Designing a minibinder against a MaoC family dehydratase

A glutamine stands out at this site on a bacterial MaoC family dehydratase. Its polar side chain projects from a strand that runs on into a small, largely hydrophobic turn. We follow changes to an 84-residue minibinder set against this surface. Every structure and binding effect here is inferred by computation, and none has been observed in an experiment.

Target: METLTFAQTAPGDRREVTIPVSPEALAAFAALTGDVNPLHTDPAFARERGFPARVAHGMLVSSYFSALVGTMLPGRDCLLQSAKFDFKRPVLEGEALTFSVEVLQKVEAVRVLVLDAKAVGPDGTLRVSGRMQVGFTS

Starting binder: MRPVLPPADLVRSMEEVMSEASGVPARGRSWKDPSGGIGFEFEMDEVSIIFVVPSDDDAEIQRVVREAISEFVRNYRENKRRRQ

Here is the predicted structure of the unmutated complex.
């Protein structure tokens, strides 16, 4: 777990990780949140709707950005203040996505960072794009 | 010396600054925050910032907001330059 102070951050700072959005993650998210929509839980239902496998919850996929800001950029002292995500393309169970966050803005007067967030599929396509704002508990 | 504006007028002033800088209409809003200060949200060309100024002094609120928006605009311009 990283610990970047506000002073240690700069525009252009970036972190990324590649994570498989596993079938187990879909099951866990459905159990945790109650989102048991058959698009996420039933392969036959997904196939009937034109998807070759179960579709991951958009919110599950987005949840991995919380880990990036909370453990890496800025890490331990992070306070997530706002987030907006656009779900550009579906994510199928088992796909490994590369998640990244990059500092677009550093605003000294109010000690916040505005981050660009992207999740890219193994085929290079953009699956999720977003903006996050984080502050610091320190 | 600039006159001290109430939050609603300050929001409109900052919208003008951001709109001129970006070339597209910017938007802002303010509210009384449950924490006792004044919250602000601004959007400039699809980039947003949201914060609370924990003060009941309009002069201090104005100083912080103007500084924040000045930085927000500068960062916006620098990001545009880097991508060109």
């Amino acid at each position: 777990m990283e610990t970047l102070t506000f002073a240690q951050t700069a525009p252009g700072d970036r972190r990324e990780v590649t994570i498989p959005v596993s079938p187990e993650a879909l099951a866990a998210f459905a159990a945790l949140t109650g989102d048991v929509n058959p698009l996420h839980t039933d392969p036959a239902f997904a196939r009937e709707r034109g998807f070759p496998a179960r579709v991951a919850h958009g919110m599950l996929v987005s949840s991995y950005f919380s880990a990036l800001v909370g453990t890496m950029l800025p890490g331990r002292d992070c306070l997530l203040q706002s987030a907006k995500f656009d779900f550009k393309r579906p994510v199928l169970e088992g796909e490994a996505l590369t998640f990244s966050v990059e500092v677009l803005q550093k605003v000294e007067a109010v000690r916040v960072l505005v981050l660009d967030a992207k999740a890219v599929g193994p085929d290079g396509t953009l699956r999720v794009s977003g903006r996050m704002q984080v502050g610091f508990t320190s | 010396m600039r006159p001290v504006l109430p939050p609603a007028d300050l929001v409109r002033s900052m919208e003008e600054v951001m709109s001129e800088a970006s070339g597209v209409p910017a938007r802002g809003r303010s509210w009384k925050d449950p924490s006792g200060g004044i919250g602000f949200e601004f959007e400039m060309d699809e980039v947003s910032i949201i914060f609370v100024v924990p003060s009941d002094d309009d002069a201090e609120i104005q100083r912080v907001v103007r500084e924040a928006i000045s930085e927000f605009v500068r960062n916006y311009r620098e990001n545009k330059r880097r991508r060109q």

The glutamine is the target's Gln105. In the starting model, the binder's strand 3 lays Ile49 against the target's Val107 and Val112, and Phe51 against Val110, while the backbone of Ile50 hydrogen-bonds to Gln133. The binder's helix 2 follows the target from Leu104 to Ala109.

Changes are always made in the binder, and residues numbered above 100 always belong to the target. Each candidate is built from and compared with the parent, the best design so far.

Candidate 1. With E71Q and F72I in helix 2, predicted affinity decreases relative to the parent. Glu71 lies against Val107 and Glu108 and hydrogen-bonds to the backbone of Glu108 and Ala109, whereas Gln71 only grazes the target. A carboxylate suits backbone NH groups, so its loss is a plausible cause. Ile72 keeps the phenylalanine's contact with Gln105, adds a bond from its own backbone and reaches Val107. The binder's Glu46 also gains a salt bridge to Arg131, but these gains evidently fall short.

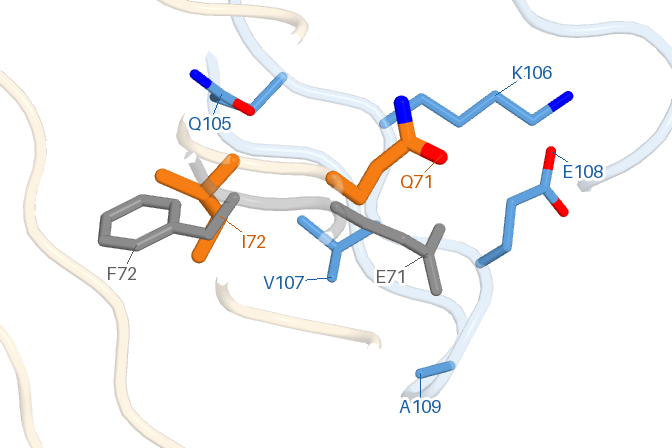
E71Q and F72I beside target residues Gln105 to Ala109, with old side chains gray, new ones orange and the target's residues blue. Only one of the repeated predictions is pictured each time, with dashes for its possible hydrogen bonds; a bond that most other predictions lack is treated as absent in the text.

Candidate 2. With I49N, E67D and Y76F, the binder's predicted hold loosens greatly, and the complex cannot be modelled reliably. Asparagine puts a polar amide where Ile49 meets Val107 and Val112, a likely mismatch. In helix 2, aspartate shortens the side chain resting on Ala109, and phenylalanine removes the hydroxyl from a residue that skims Gln105.

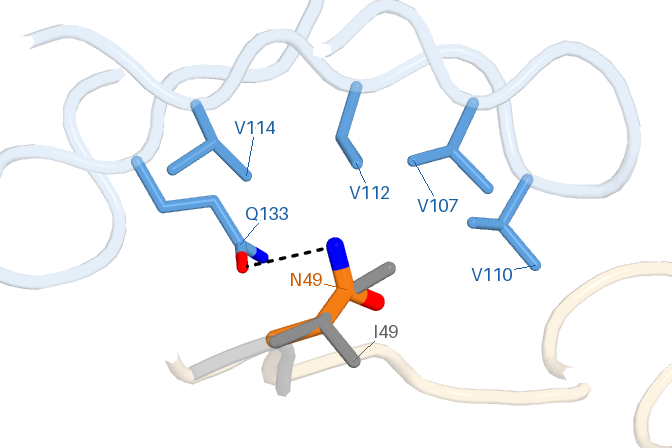
I49N among the target's Val107, Val110, Val112 and Val114.

Candidate 3. With V47I, A68N and N75Q installed, the design is expected to prove a far inferior binder, with no dependable placement. Val47 in strand 3 lightly touches Gln105, Val114 and Arg131, and Ala68 in helix 2 sits close to Val107, Ala109 and Val110, so larger residues may crowd either spot. Asn75 hydrogen-bonds to Gln105 and the Lys106 backbone, and glutamine carries the same amide farther out. We cannot apportion the loss.

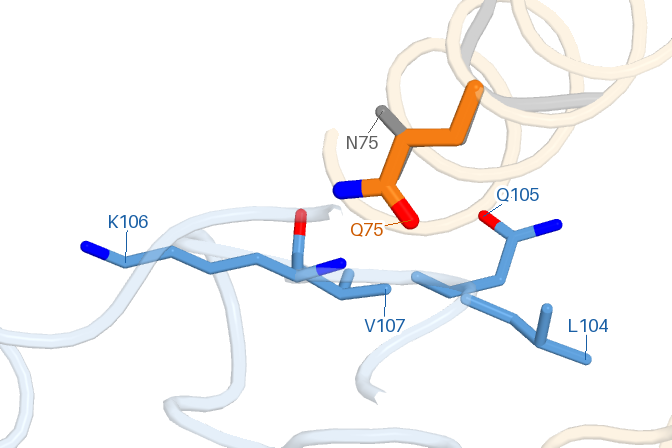
N75Q, overlaid on the parent's pose, near the target's Leu104 to Val107.

Candidate 4. The F72I and N79L variant's modelled hold is neither firmer nor looser than the parent's. Ile72 again contacts Gln105 and Val107, while Leu79, lacking a polar group, gives up the bond from Asn79 to the Leu104 backbone. The effects may cancel, or both may be small. Tolerance of Ile72 here casts suspicion on E71Q in candidate 1.

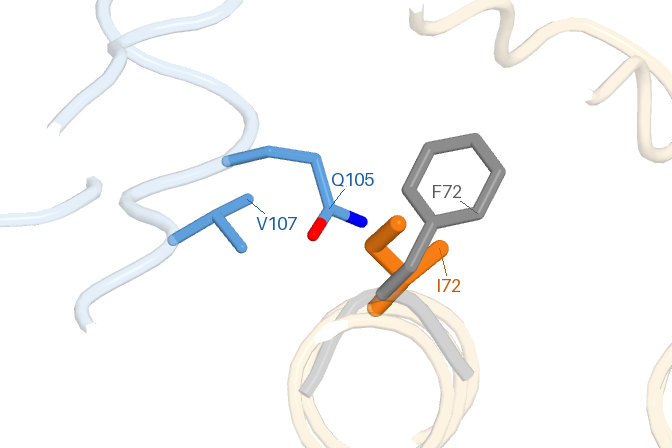
F72I beside the target's Gln105 and Val107.

Candidate 5. When F51L, N75L and N79H are applied, contact with the target should weaken sharply, and the model settles on no trustworthy arrangement. Leu51 offers Val110 less surface than the aromatic ring does. Leu75 cannot make the hydrogen bonds of Asn75, and His79 replaces the amide that bonds to Leu104 with a bulkier ring. Any of these could contribute.

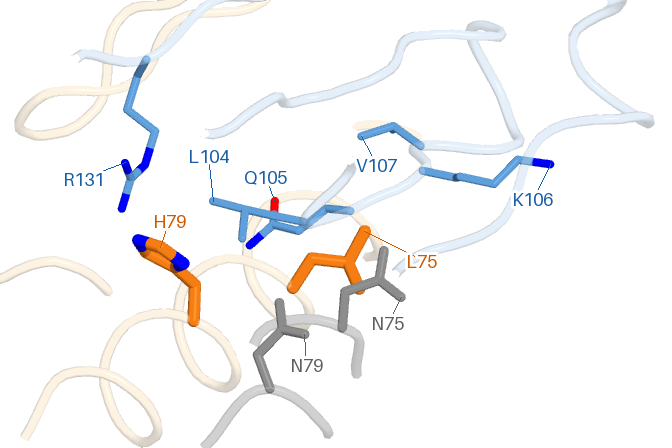
N75L and N79H near the target's Leu104 to Val107 and Arg131.

Candidate 6. With I49A and N75E, predicted affinity falls far below the parent's, and the binder's position becomes uncertain. Alanine is probably too small to cover Val107 and Val112. Glutamate brings a charge to position 75 and, unlike an amide, cannot donate a hydrogen bond to a backbone carbonyl such as that of Lys106.

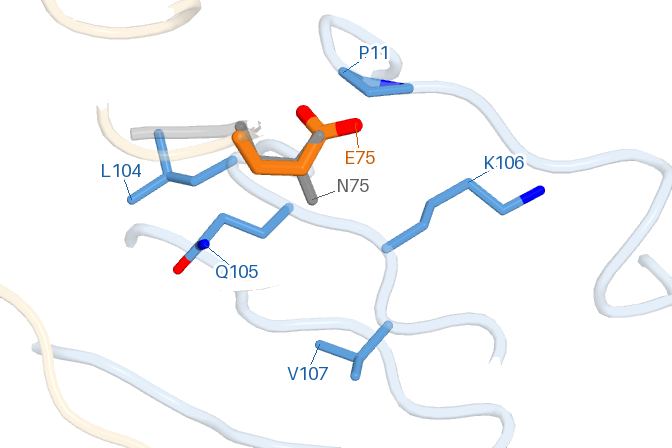
N75E near the target's Pro11 and Leu104 to Val107.

Candidate 7. With F51R and F72W, the predicted hold loosens drastically, leaving no credible docking. Arginine puts a charge where Phe51 covers the nonpolar Val110, and tryptophan demands more room than Phe72 beside Gln105. Either could disturb the fit.

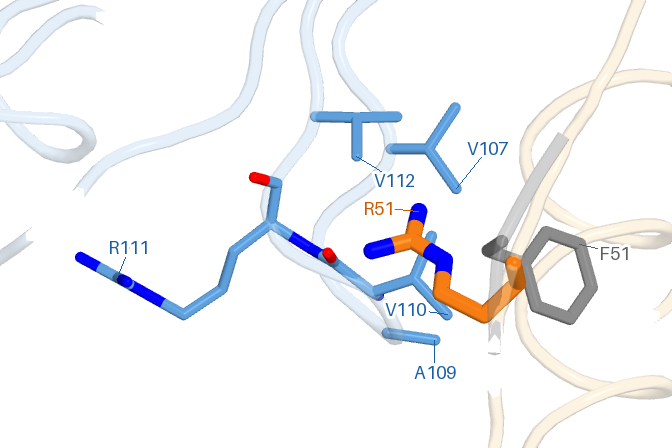
F51R, overlaid on the parent's pose, near the target's Val110, Arg111 and Val112.

Candidate 8. With I49R, N75H and Y76N installed, we expect a much inferior binder, and its placement is unresolved. A long, charged arginine seems ill suited to Val107 and Val112. Histidine may not reproduce the bonding geometry of Asn75, while Asn76 removes a ring that has only a glancing contact with Gln105.

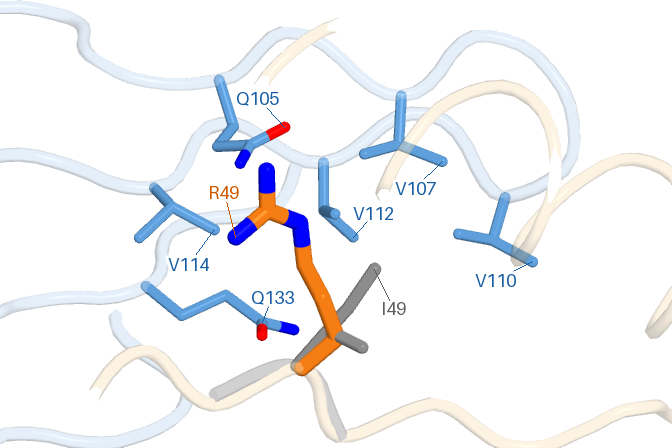
I49R, overlaid on the parent's pose, among the target's Val107, Val110, Val112 and Val114.

Candidate 9. Judged against the parent, the E67H and A68G variant has a looser predicted hold. His67 rests on Ala109 just as Glu67 does. Gly68 remains near Val107 and Ala109 but loses alanine's faint contact with Val110. Glycine also tends to destabilize helices, which may matter more than this small difference in contact.

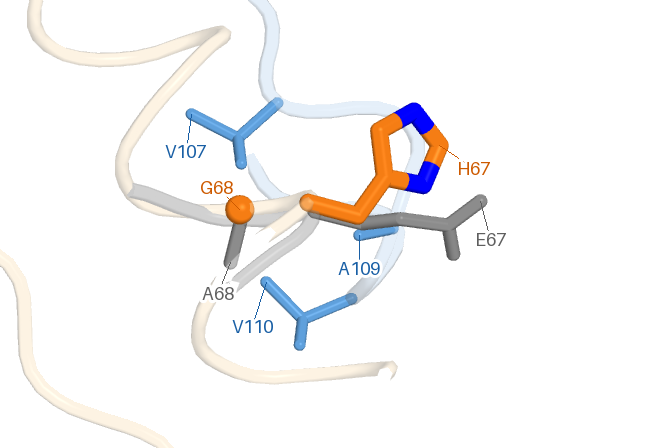
E67H and A68G facing the target's Val107, Ala109 and Val110.

Candidate 10. When E71N and N79T are applied, contact with the target should weaken. Asn71 preserves the glutamate's packing and its bonds to the Glu108 and Ala109 backbone, and Thr79 still bonds to Leu104. Elsewhere, the binder's Arg83 gains a salt bridge to Glu102, but Ile49 loses Val107 and Val112. Perhaps the shorter side chains keep their bonds by shifting the binder, at the expense of hydrophobic packing.

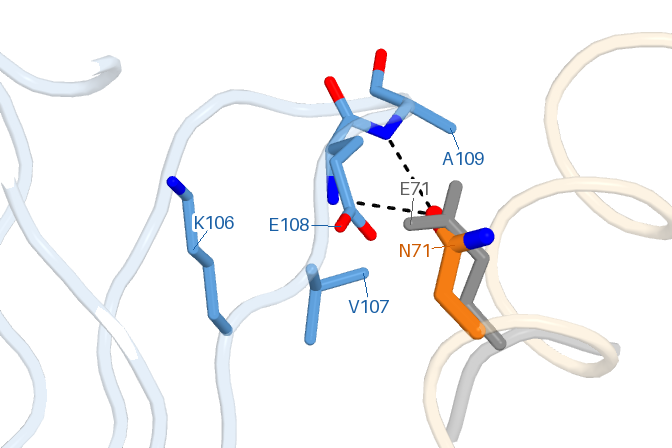
E71N beside the target's Lys106 to Ala109.

Candidate 11. With F51S and N75T, predicted affinity decreases steeply, and no reliable complex emerges. Serine leaves little to cover Val110. Threonine is polar, but short and branched, so it may not reach Gln105 and the Lys106 backbone as the amide of Asn75 does.

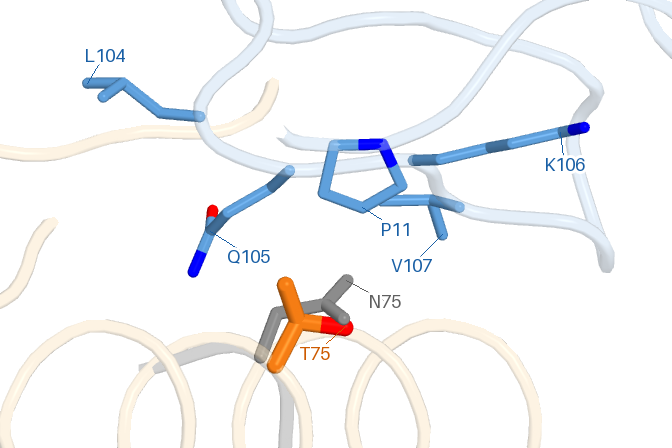
N75T near the target's Pro11 and Leu104 to Val107.

Candidate 12. With I38R, E67A and N75Q, the predicted hold tightens greatly, and this design becomes the parent. Position 38, in strand 2, has no lasting target contact as either residue. Ala67 only brushes Ala109. Gln75 keeps the contact with Gln105 and the bond to the Lys106 backbone, but loses the hydrogen bond to Gln105. These contacts do not explain the gain. Alanine and glutamine both favor helices, which may help, although no change is tested alone. The loss in candidate 3 now seems more likely to stem from V47I or A68N.

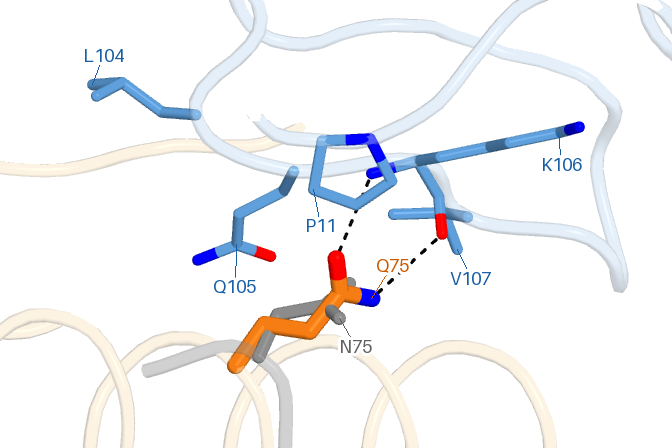
N75Q near the target's Pro11 and Leu104 to Val107.

Candidate 13. With V17T and S30T installed, the design is expected to be about equivalent to the new parent, which stays. Position 17 in helix 1 and position 30 in strand 1 make no sustained target contact before or after, consistent with the lack of effect.

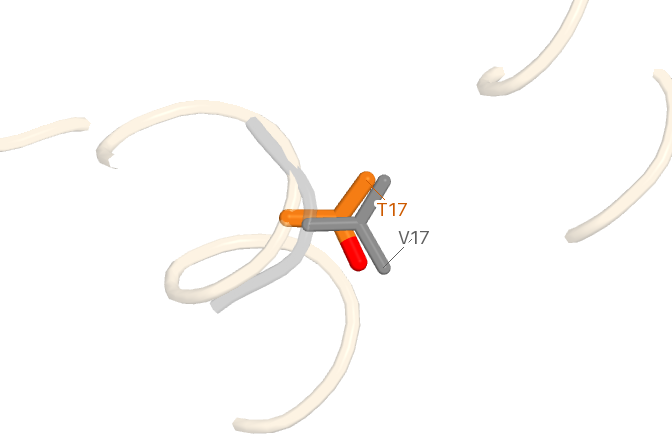
V17T, with no target residue close enough to draw.

Candidate 14. The I49E and R83G variant's predicted hold is far looser than the parent's, and its docking is unreliable. Glutamate sets a carboxylate against Val107 and Val112, where burying a charge is probably costly. Glycine removes an arginine that just reaches Leu104 from the end of helix 2.

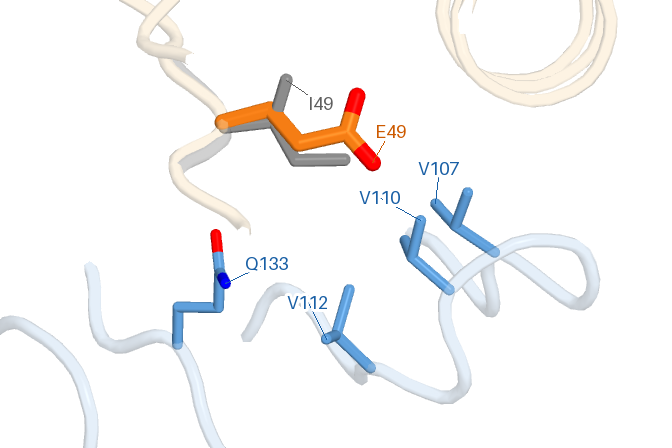
I49E, overlaid on the parent's pose, near the target's Val107, Val110 and Val112.

Candidate 15. When F51Y and E71R are applied, contact should weaken severely, and the model cannot place the binder with confidence. Tyrosine adds a hydroxyl to the ring covering Val110. Arginine reverses the charge at position 71 and cannot accept hydrogen bonds from the Glu108 and Ala109 backbone, making it the likelier cause.

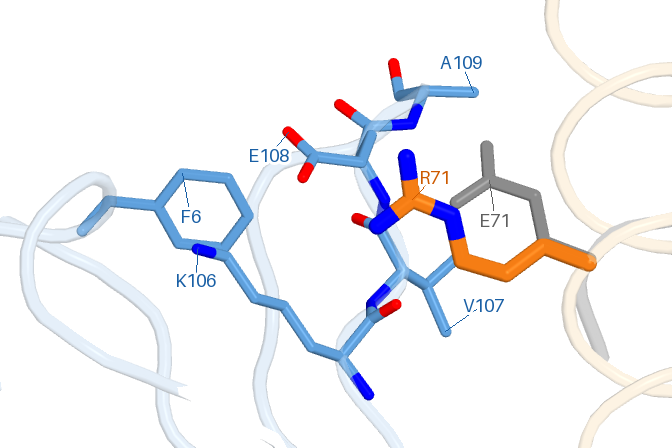
E71R, overlaid on the parent's pose, near the target's Phe6 and Lys106 to Ala109.

Candidate 16. With M44L and R77L, predicted affinity increases relative to the parent, and both changes are kept. Neither position 44 in strand 2 nor position 77 in helix 2 holds a steady contact with the target, before or after. The leucines may stabilize the binder's own fold, but the interface offers no explanation.

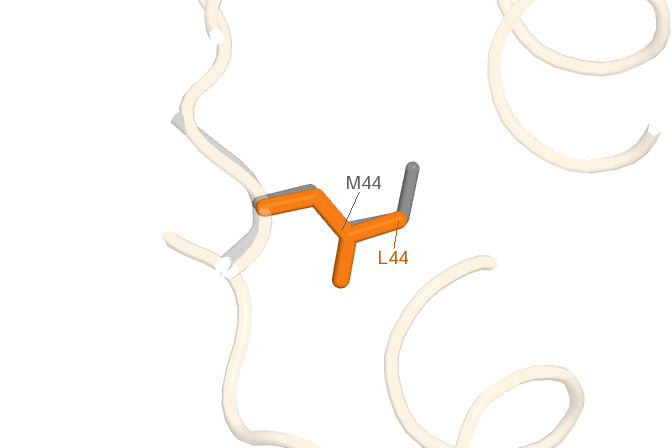
M44L, with no target residue close enough to draw.

Candidate 16 is the best design overall. It carries I38R, M44L, E67A, N75Q and R77L, and is predicted to bind far better than the start, with a confidently modelled interface.

Final binder: MRPVLPPADLVRSMEEVMSEASGVPARGRSWKDPSGGRGFEFELDEVSIIFVVPSDDDAEIQRVVRAAISEFVRQYLENKRRRQ

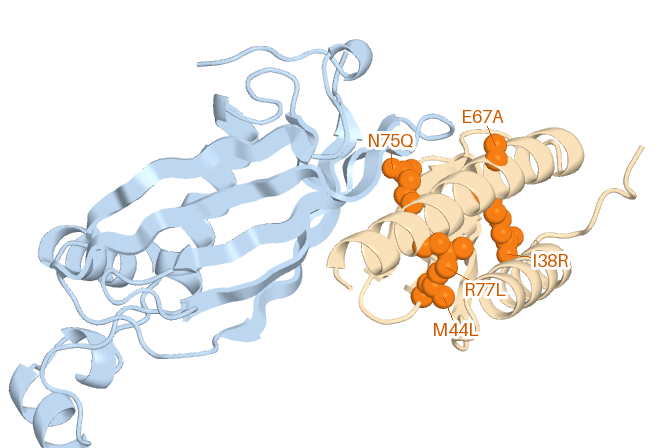
The final complex, with the target pale blue, the binder pale orange and side chains that differ from the start as orange spheres.

What does this target want? The predictions favor hydrophobic cover for its valines: Ile49 against Val107 and Val112, and Phe51 with a small Ala68 against Val110. Every candidate that replaces Ile49 or Phe51 fares far worse, though always alongside other changes. Nearby, the binder's Val47 rests against Arg131, and the Ile50 backbone bonds to Gln133.

Along helix 2, the predictions favor polar groups that meet the target's backbone: Glu71 for Glu108 and Ala109, and an amide at 75 for Lys106, glutamine in the best design. Position 72 suits a hydrophobic residue beside Gln105, either phenylalanine or isoleucine. Asn79 bonds to Leu104 but appears more dispensable, and alanine suffices at 67. The binder's Arg83 ends up near the like-charged Lys118, a possible liability.

The models argue against small, polar or charged residues at 49 and 51, replacing the carboxylate at 71, glycine or asparagine at 68, and giving up the amide at 75. Both improvements include changes away from the interface, so the binder's own fold probably deserves attention too.